User: The binder covers a patch where a tyrosine-bearing helix meets neighboring loops on the target, a phosphotyrosine protein phosphatase I domain-containing protein from Bacillota.

Target: MKDLMFVCTGNTCRSPMAEGLAKKMMGNKKAMILSRGISVNLEEPANLSAVNAMEKKHISIKNHKSKRFDPREVTDNMLILTMTSRHETYLKYHYPMLEDRVHALLAYINLTGNIEDPYGMNQEVYDQCADQLEAAISKLMDQLDQ

Starting minibinder: QEERRRLKRELLERAGEEDIAFEVEVFYLFNDYEKGKLDPEEAYEKFKKILEKHGPKHPEEYIEIFRRIIQ

This is the structural model for those sequences.
């Protein structure tokens, strides 16, 4: 089973939710599942609306602390999945040695579009983002499970 | 196109040495512009807003380099 790293800008909204969802779906399988942010100065908890969205799915991310992306944490079999094509382009630009590992999540599973940033929006937008992530990661897990 | 790529690299390197959050937003702006989502005037207006938000030292120098990249 591949290790997984989910990446967004701040690691407080989208990628912590993706990490939580993937951990729940992975169950007892042995794999490292992380989330990181491109622009993180200080460790911060997940956004409250993201926490609430995950609790509706019986997933706790209350102990999450944001961390900056560090290429030294990328394991030999790790797949790096970004929330948007912007994130993918950014990581490939700054870390070309990781080009084969970095993919926008939706593109990797043959869908168009991006997981858009819910920051600054109401709970309903976070809940919709969580639903979108759940569907996308479920499809990802099906592809990885073959 | 080589000069534009060199100026973009120089601008991003300077921004990143000063403030990573600033550099990330400028990078995203260039990405949007290069994908055709923004015309030069829209890109310039967004760049000015990014400068106001992050308050880098010598913003006029960033504007000068940016204008040479975006025509």
């Amino acid at each position: 089973m591949k290790d997984l790293m989910f990446v967004c800008t701040g690691n407080t909204c989208r990628s912590p939710m993706a990490e939580g969802l993937a951990k729940k779906m992975m169950g007892n399988k042995k794999a490292m599942i992380l989330s990181r942010g491109i622009s993180v100065n200080l460790e911060e908890p997940a956004n409250l609306s993201a926490v609430n969205a995950m609790e509706k799915k019986h997933i706790s991310i209350k102990n999450h602390k944001s961390k900056r992306f560090d290429p030294r944490e990328v394991t030999d079999n790790m797949l790096i999945l970004t929330m948007t094509s912007r994130h993918e382009t950014y990581l490939k630009y700054h870390y070309p040695m990781l080009e084969d590992r970095v993919h926008a999540l939706l593109a990797y599973i043959n869908l168009t579009g991006n997981i858009e940033d819910p920051y600054g929006m109401n709970q309903e937008v976070y809940d919709q983002c969580a639903d979108q992530l759940e569907a996308a990661i479920s499809k990802l897990m099906d592809q990885l499970d073959q | 196109q080589e000069e534009r790529r060199r100026l973009k690299r120089e601008l991003l390197e300077r921004a990143g040495e000063e403030d990573i959050a600033f550099e990330v937003e400028v990078f995203y702006l260039f990405n949007d512009y290069e994908k055709g989502k923004l015309d030069p005037e829209e890109a310039y207006e967004k760049f000015k807003k990014i400068l106001e938000k992050h308050g880098p030292k010598h913003p006029e120098e960033y504007i000068e380099i940016f204008r040479r990249i975006i025509q």

How do they fit together?

Model: The target's helix presents R86, T89, Y90, Y93 and H94, with I38, S39, N41 and R68 in the loops. The binder's second helix supplies most contacts, while its first reaches target Y93. All structures and binding outcomes here are computer predictions, not measurements. Mutations are always in the binder, and each design is built on and compared with the reference, the best design so far.

User: What do R9L, F27P and Y28K do?

Model: The design scores below the starting reference, and its placement becomes uncertain. Binder F27 normally rests against target T89, Y90 and Y93, while binder Y28 hydrogen-bonds to target T9. Proline removes a ring and probably distorts the second helix, though the other mutations may contribute.

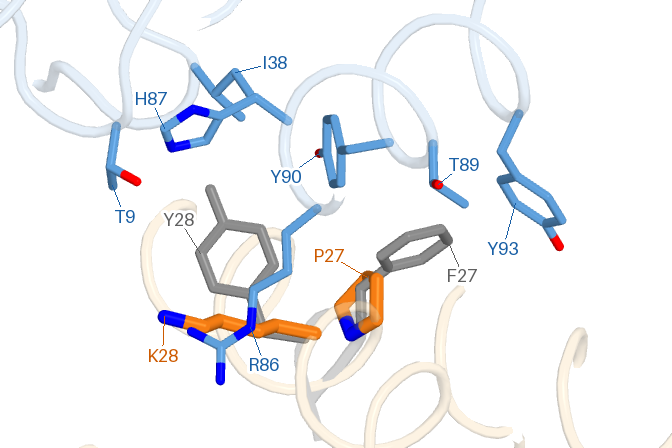
Y28K and F27P overlaid on the reference pose near target R86, Y90 and Y93, with old side chains gray, new ones orange and target residues blue. In every panel, a dashed line is a polar contact in that particular model; the text follows the consensus of the predictions, so the two can differ.

User: And A21T, V24I and K35R?

Model: They are predicted to bind worse, with no reliable pose. Binder V24 nestles against target I38 and Y90, where isoleucine might be too large. The other two positions only graze the target, but their effects cannot be separated.

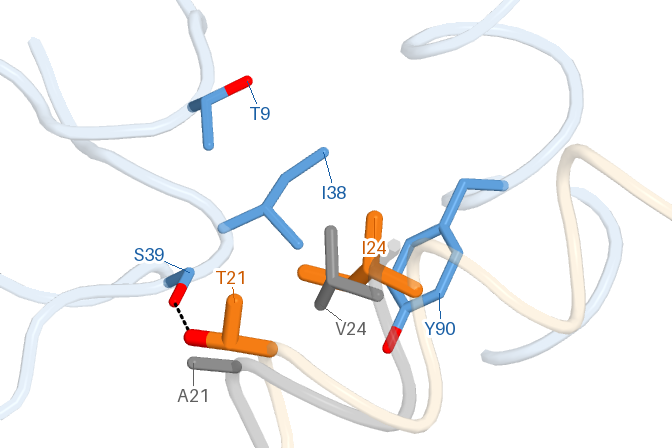
V24I and A21T near target I38, S39 and Y90.

User: What about E23R, Y28F and N31G?

Model: The design scores about level with the reference, which stays. Like glutamate, binder R23 hydrogen-bonds to target Y90, but it merely leans on H94 instead of bonding. Binder F28 loses the bond to target T9, G31 loses a faint contact, and I20 gains packing against target R68. Gains and losses may cancel.

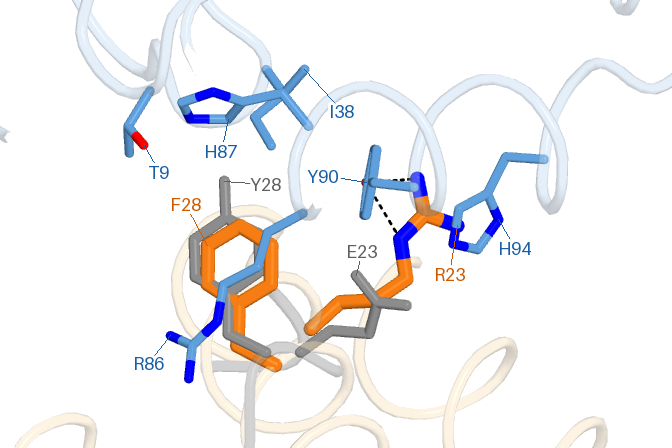
Y28F and E23R near target R86, Y90 and H94.

User: How do A21S, Y28F and P40R fare?

Model: They are expected to enhance affinity, and this becomes the reference. In the binder's second helix, S21 adds a hydroxyl that hydrogen-bonds to target S39 and N41. Binder F28 trades the bond to target T9 for nonpolar contact with I38, still lying against R86. Either could help, while binder R40, in the third helix, makes no lasting contact.

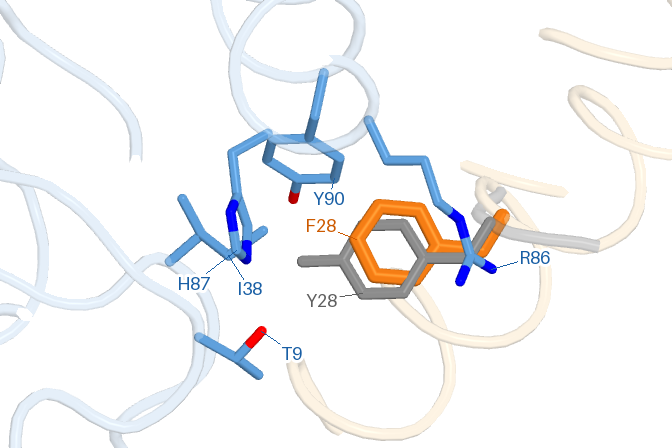
Y28F near target T9, I38 and R86.

User: What happens with S21N, E23Q and F28E?

Model: The design is far inferior by the score and has no dependable pose. Glutamate at binder 28 would put a charge beside target I38, a plausible penalty. The other mutations alter the side chains bonding to target S39, N41, Y90 and H94.

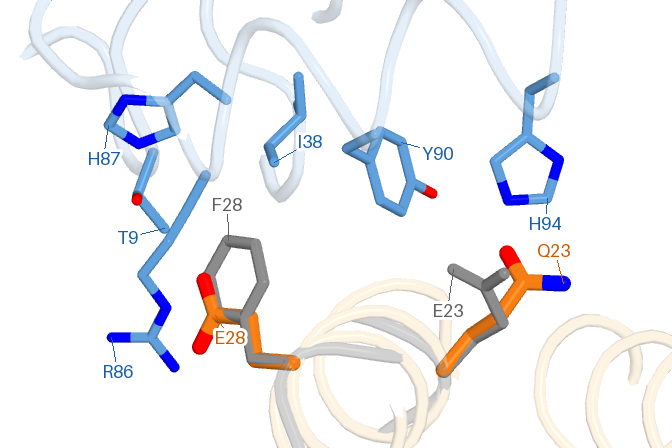
E23Q and F28E overlaid on the reference pose near target I38, Y90 and H94.

User: And N31L alone?

Model: It is predicted to bind far better and becomes the reference. Asparagine only brushes target R86 and T89, whereas leucine settles against T89, probably covering its methyl group. Binder F28 now also reaches target Y90, and binder K8 meets Y93. The gain comes despite binder K37 approaching the similarly charged target R86.

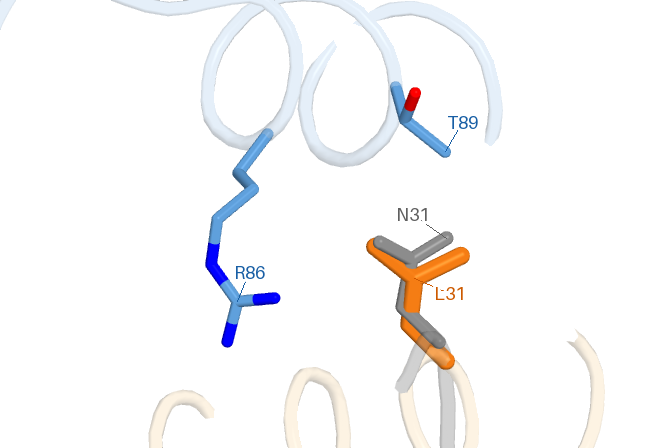
N31L near target R86 and T89.

User: What do S21Y, E23Y and V24F give?

Model: They are expected to reduce affinity sharply, and the pose is unresolved. Binder S21 only skims the target loop in this reference, but V24 sits among target I38, S39 and Y90. Large rings may crowd this area, and E23Y removes the carboxylate bonded to target Y90 and H94.

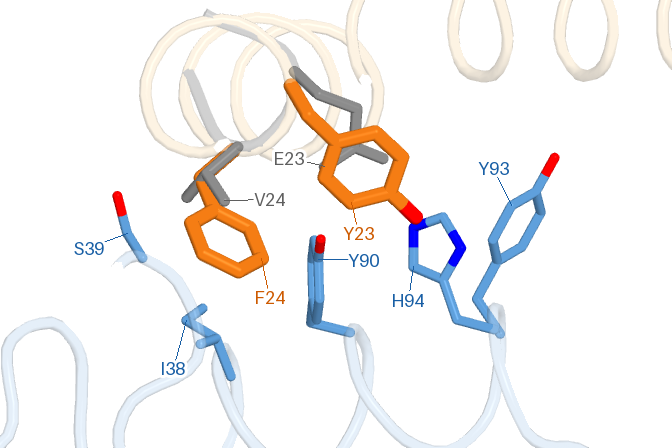
V24F and E23Y overlaid on the reference pose near target I38, Y90 and H94.

User: How about K8R, L12I, S21V and F27L?

Model: This design scores far below the reference, without a trustworthy placement. Binder K8, L12 and F27 all lean on target Y93, so much of that ring's surroundings changes at once. Leucine may be a poor substitute for the broad face of F27.

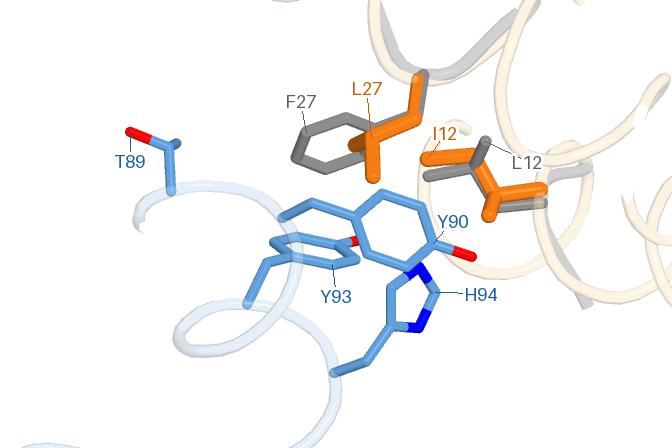
F27L and L12I overlaid on the reference pose near target Y90 and Y93.

User: What does F28Y do by itself?

Model: It is predicted to bind far worse. Tyrosine stays against target R86 but loses the packing with I38 and Y90, and binder V24 loses its hold on target I38 and S39. The added hydroxyl apparently fits this spot poorly, disturbing neighboring contacts too.

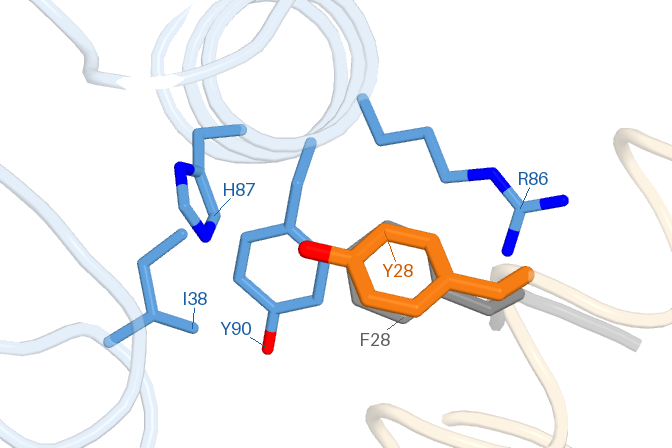
F28Y near target I38, R86 and Y90.

User: And I20Y, E23V and L31D?

Model: By the score, they are far inferior. Binder Y20 adds contact with target N41 and a hydrogen bond to R68. However, V23 cannot bond to target Y90 or H94, D31 hardly reaches T89, and binder F28 parts from Y90. Those losses probably outweigh the additions.

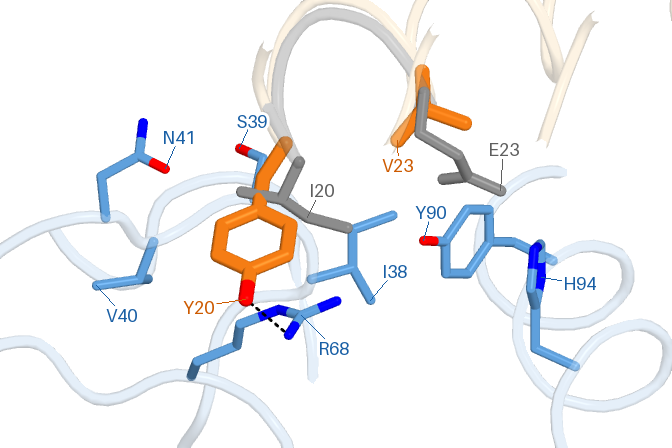
I20Y and E23V near target N41, R68, Y90 and H94.

User: What about R5E?

Model: Predicted binding is essentially unchanged, so the mutation is not kept. Arginine here in the binder's first helix makes no persistent contact, while glutamate hydrogen-bonds to target Y93. An exposed bond may offer little over bonding to water.

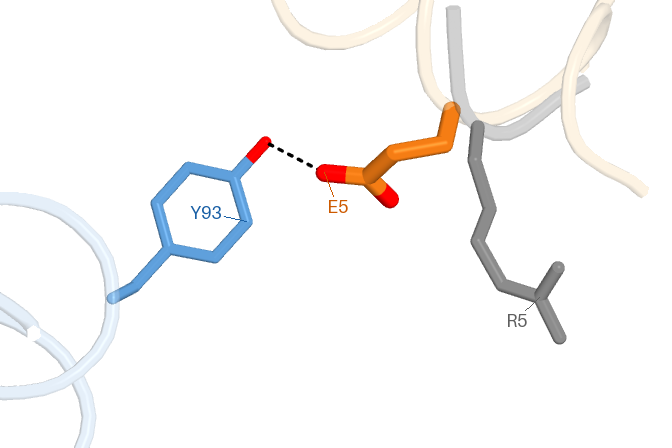
R5E near target Y93.

User: How do L12K, E23L and V24A compare?

Model: They score far below the reference, and no convincing pose emerges. Lysine brings charge to a nonpolar contact with target Y93, leucine cannot hydrogen-bond to Y90 or H94, and alanine offers I38 less surface. Any of these could matter.

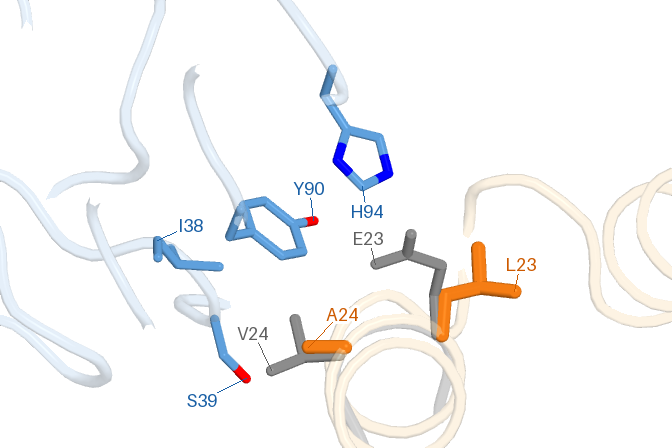
V24A and E23L near target I38, Y90 and H94.

User: And K8L, I20W, S21L and F27V?

Model: A large drop in affinity is expected, with the placement left in doubt. Valine probably cannot span target T89, Y90 and Y93 as binder F27 does, while binder W20 and L21 add bulk beside target S39.

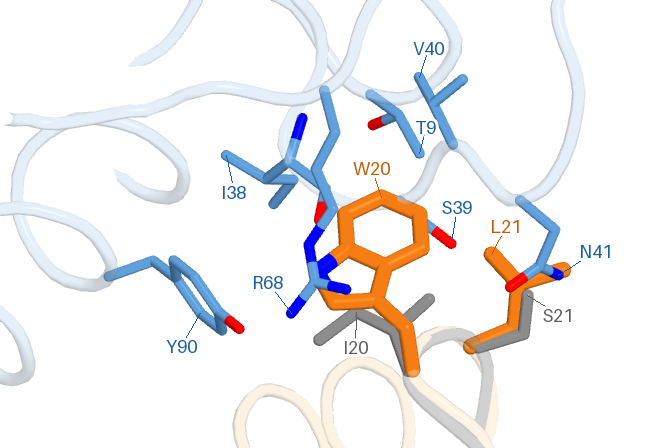
I20W and S21L overlaid on the reference pose near target S39, N41 and R68.

User: What comes of L12F, D19N, L29V and F30L?

Model: The design is superior by the score and becomes the reference. In the binder's first helix, F12 extends leucine's contact with target Y93 to H94, plausibly because a ring suits those aromatic neighbors. Binder N19 still just brushes target N41, and positions 29 and 30 lack stable contacts. F12 is the likeliest contributor, though it is not tested alone.

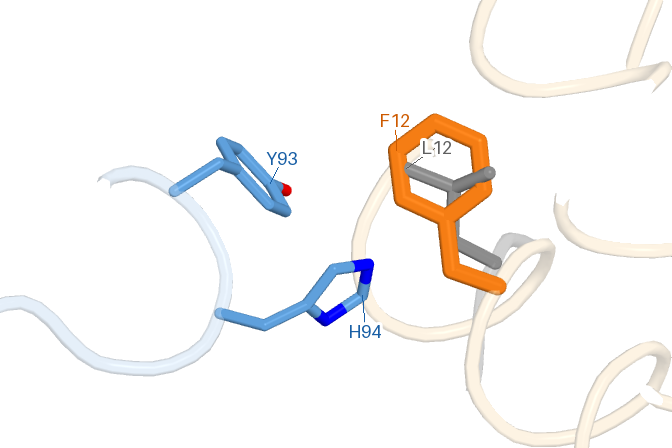
L12F near target Y93 and H94.

User: What about R9S, F28T and D32E?

Model: They are predicted to bind far worse, with no clear pose. Threonine removes the ring lying against target I38, R86 and Y90. Glutamate keeps the charge of binder D32, but its extra length may upset the salt bridge with target R86.

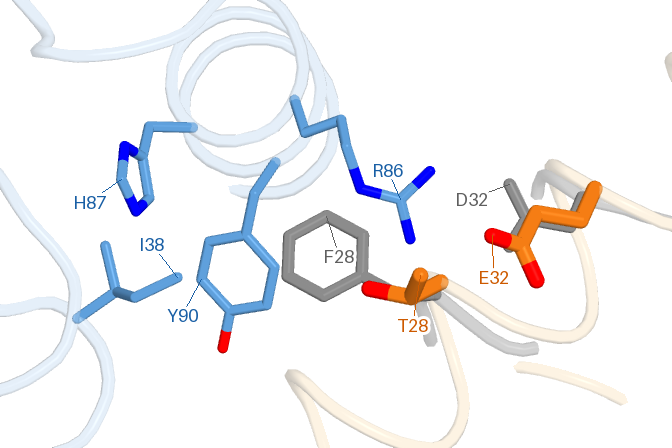
F28T and D32E overlaid on the reference pose near target I38, R86 and Y90.

User: And F12L, E23V and I63L?

Model: The design falls far below the reference in score, and its pose is unreliable. Binder F12 and E23 both engage target H94, so replacing them together may leave it unsupported. Binder position 63, in the fourth helix, has no regular target contact to lose.

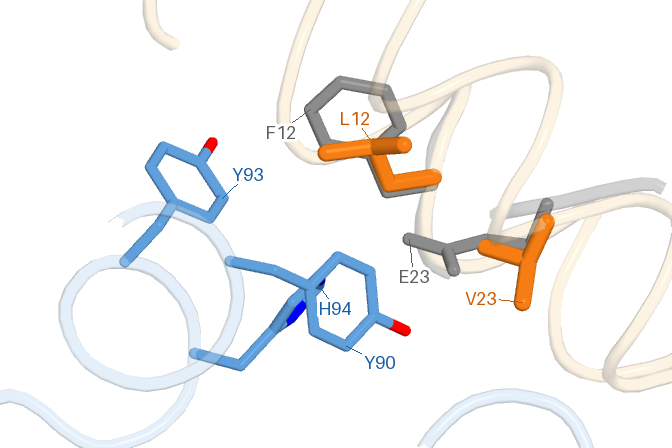
E23V and F12L overlaid on the reference pose near target Y90, Y93 and H94.

User: What do Q1S, E2R and R5E do?

Model: They score above the reference and are carried forward. Binder E5 both hydrogen-bonds to and rests against target Y93, while S1 and R2 make no sustained contact. Since R5E alone is neutral in an earlier design, the gain may depend on its companions or the changed background. The contacts do not settle this.

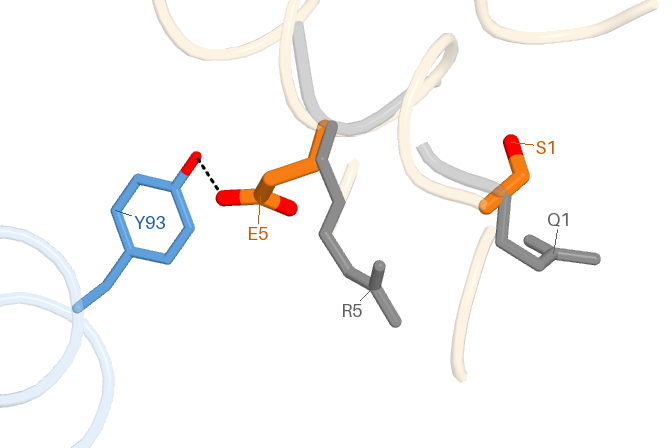
R5E and Q1S, with target Y93.

User: How about K8D, F27T and F28W?

Model: Affinity is expected to be greatly reduced, and the binder finds no assured placement. Aspartate and threonine shorten side chains that meet target Y93, while tryptophan may be too large between target I38, R86 and Y90.

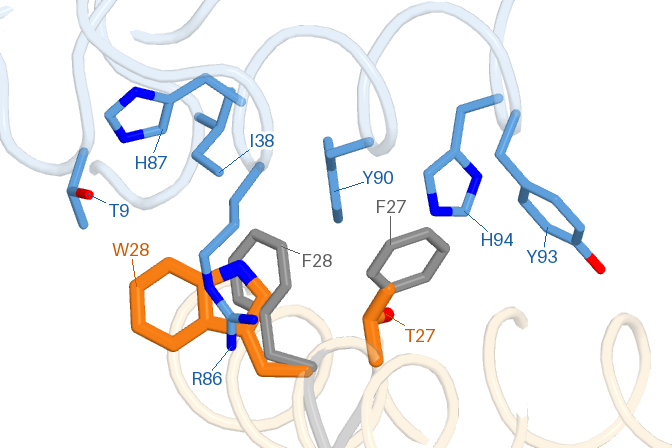
F28W and F27T overlaid on the reference pose near target R86, Y90 and Y93.

User: And E5M, F12M, I20W and F28Y?

Model: The result is far inferior by the score. Binder W20 gains packing and a backbone hydrogen bond with target N41, but binder S21 loses its bonds to target S39 and N41. Binder M5 leaves target Y93, and M12 scarcely reaches it. Binder Y28 makes a backbone hydrogen bond with target R86 yet again loses I38 and Y90, which probably contributes.

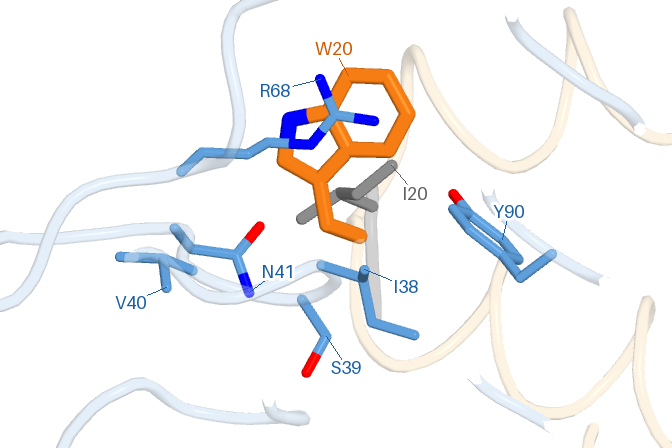
I20W near target S39, N41 and R68.

User: Which design is best overall?

Model: The reference that gains Q1S, E2R and R5E. It also carries A21S, Y28F, P40R, N31L, L12F, D19N, L29V and F30L. It is predicted to bind far better than the start, with a confidently modelled interface.

Final sequence: SRERERLKRELFERAGEENISFEVEVFFVLLDYEKGKLDREEAYEKFKKILEKHGPKHPEEYIEIFRRIIQ

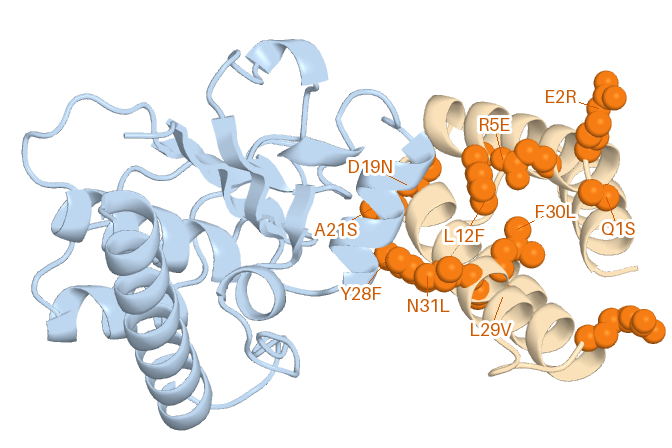
The whole final complex, with the target pale blue, the binder pale orange and side chains that differ from the start as orange spheres.

User: What does this target want from a binder?

Model: The predictions favor a nonpolar face on the binder's second helix. Single mutations give the clearest evidence: leucine at 31 against target T89, and phenylalanine rather than tyrosine at 28 against I38, R86 and Y90. Binder V24 and F27 complete that face around target Y90, while F12 covers target Y93 and H94, joined at Y93 by binder E5, K8 and R9.

Around this core, the favored design has I20 against target S39 and R68, a small hydroxyl at 21 for S39 and N41, a hydrogen-bonding side chain at 23 for Y90 and H94, and aspartate at 32 for R86. Arginine at 23 appears tolerable.

The predictions argue against shrinking F27, resizing V24, introducing charge at 28 or 31, or making 23 nonpolar, although these lessons come from combined mutations. They also discourage trading core packing for peripheral hydrogen bonds.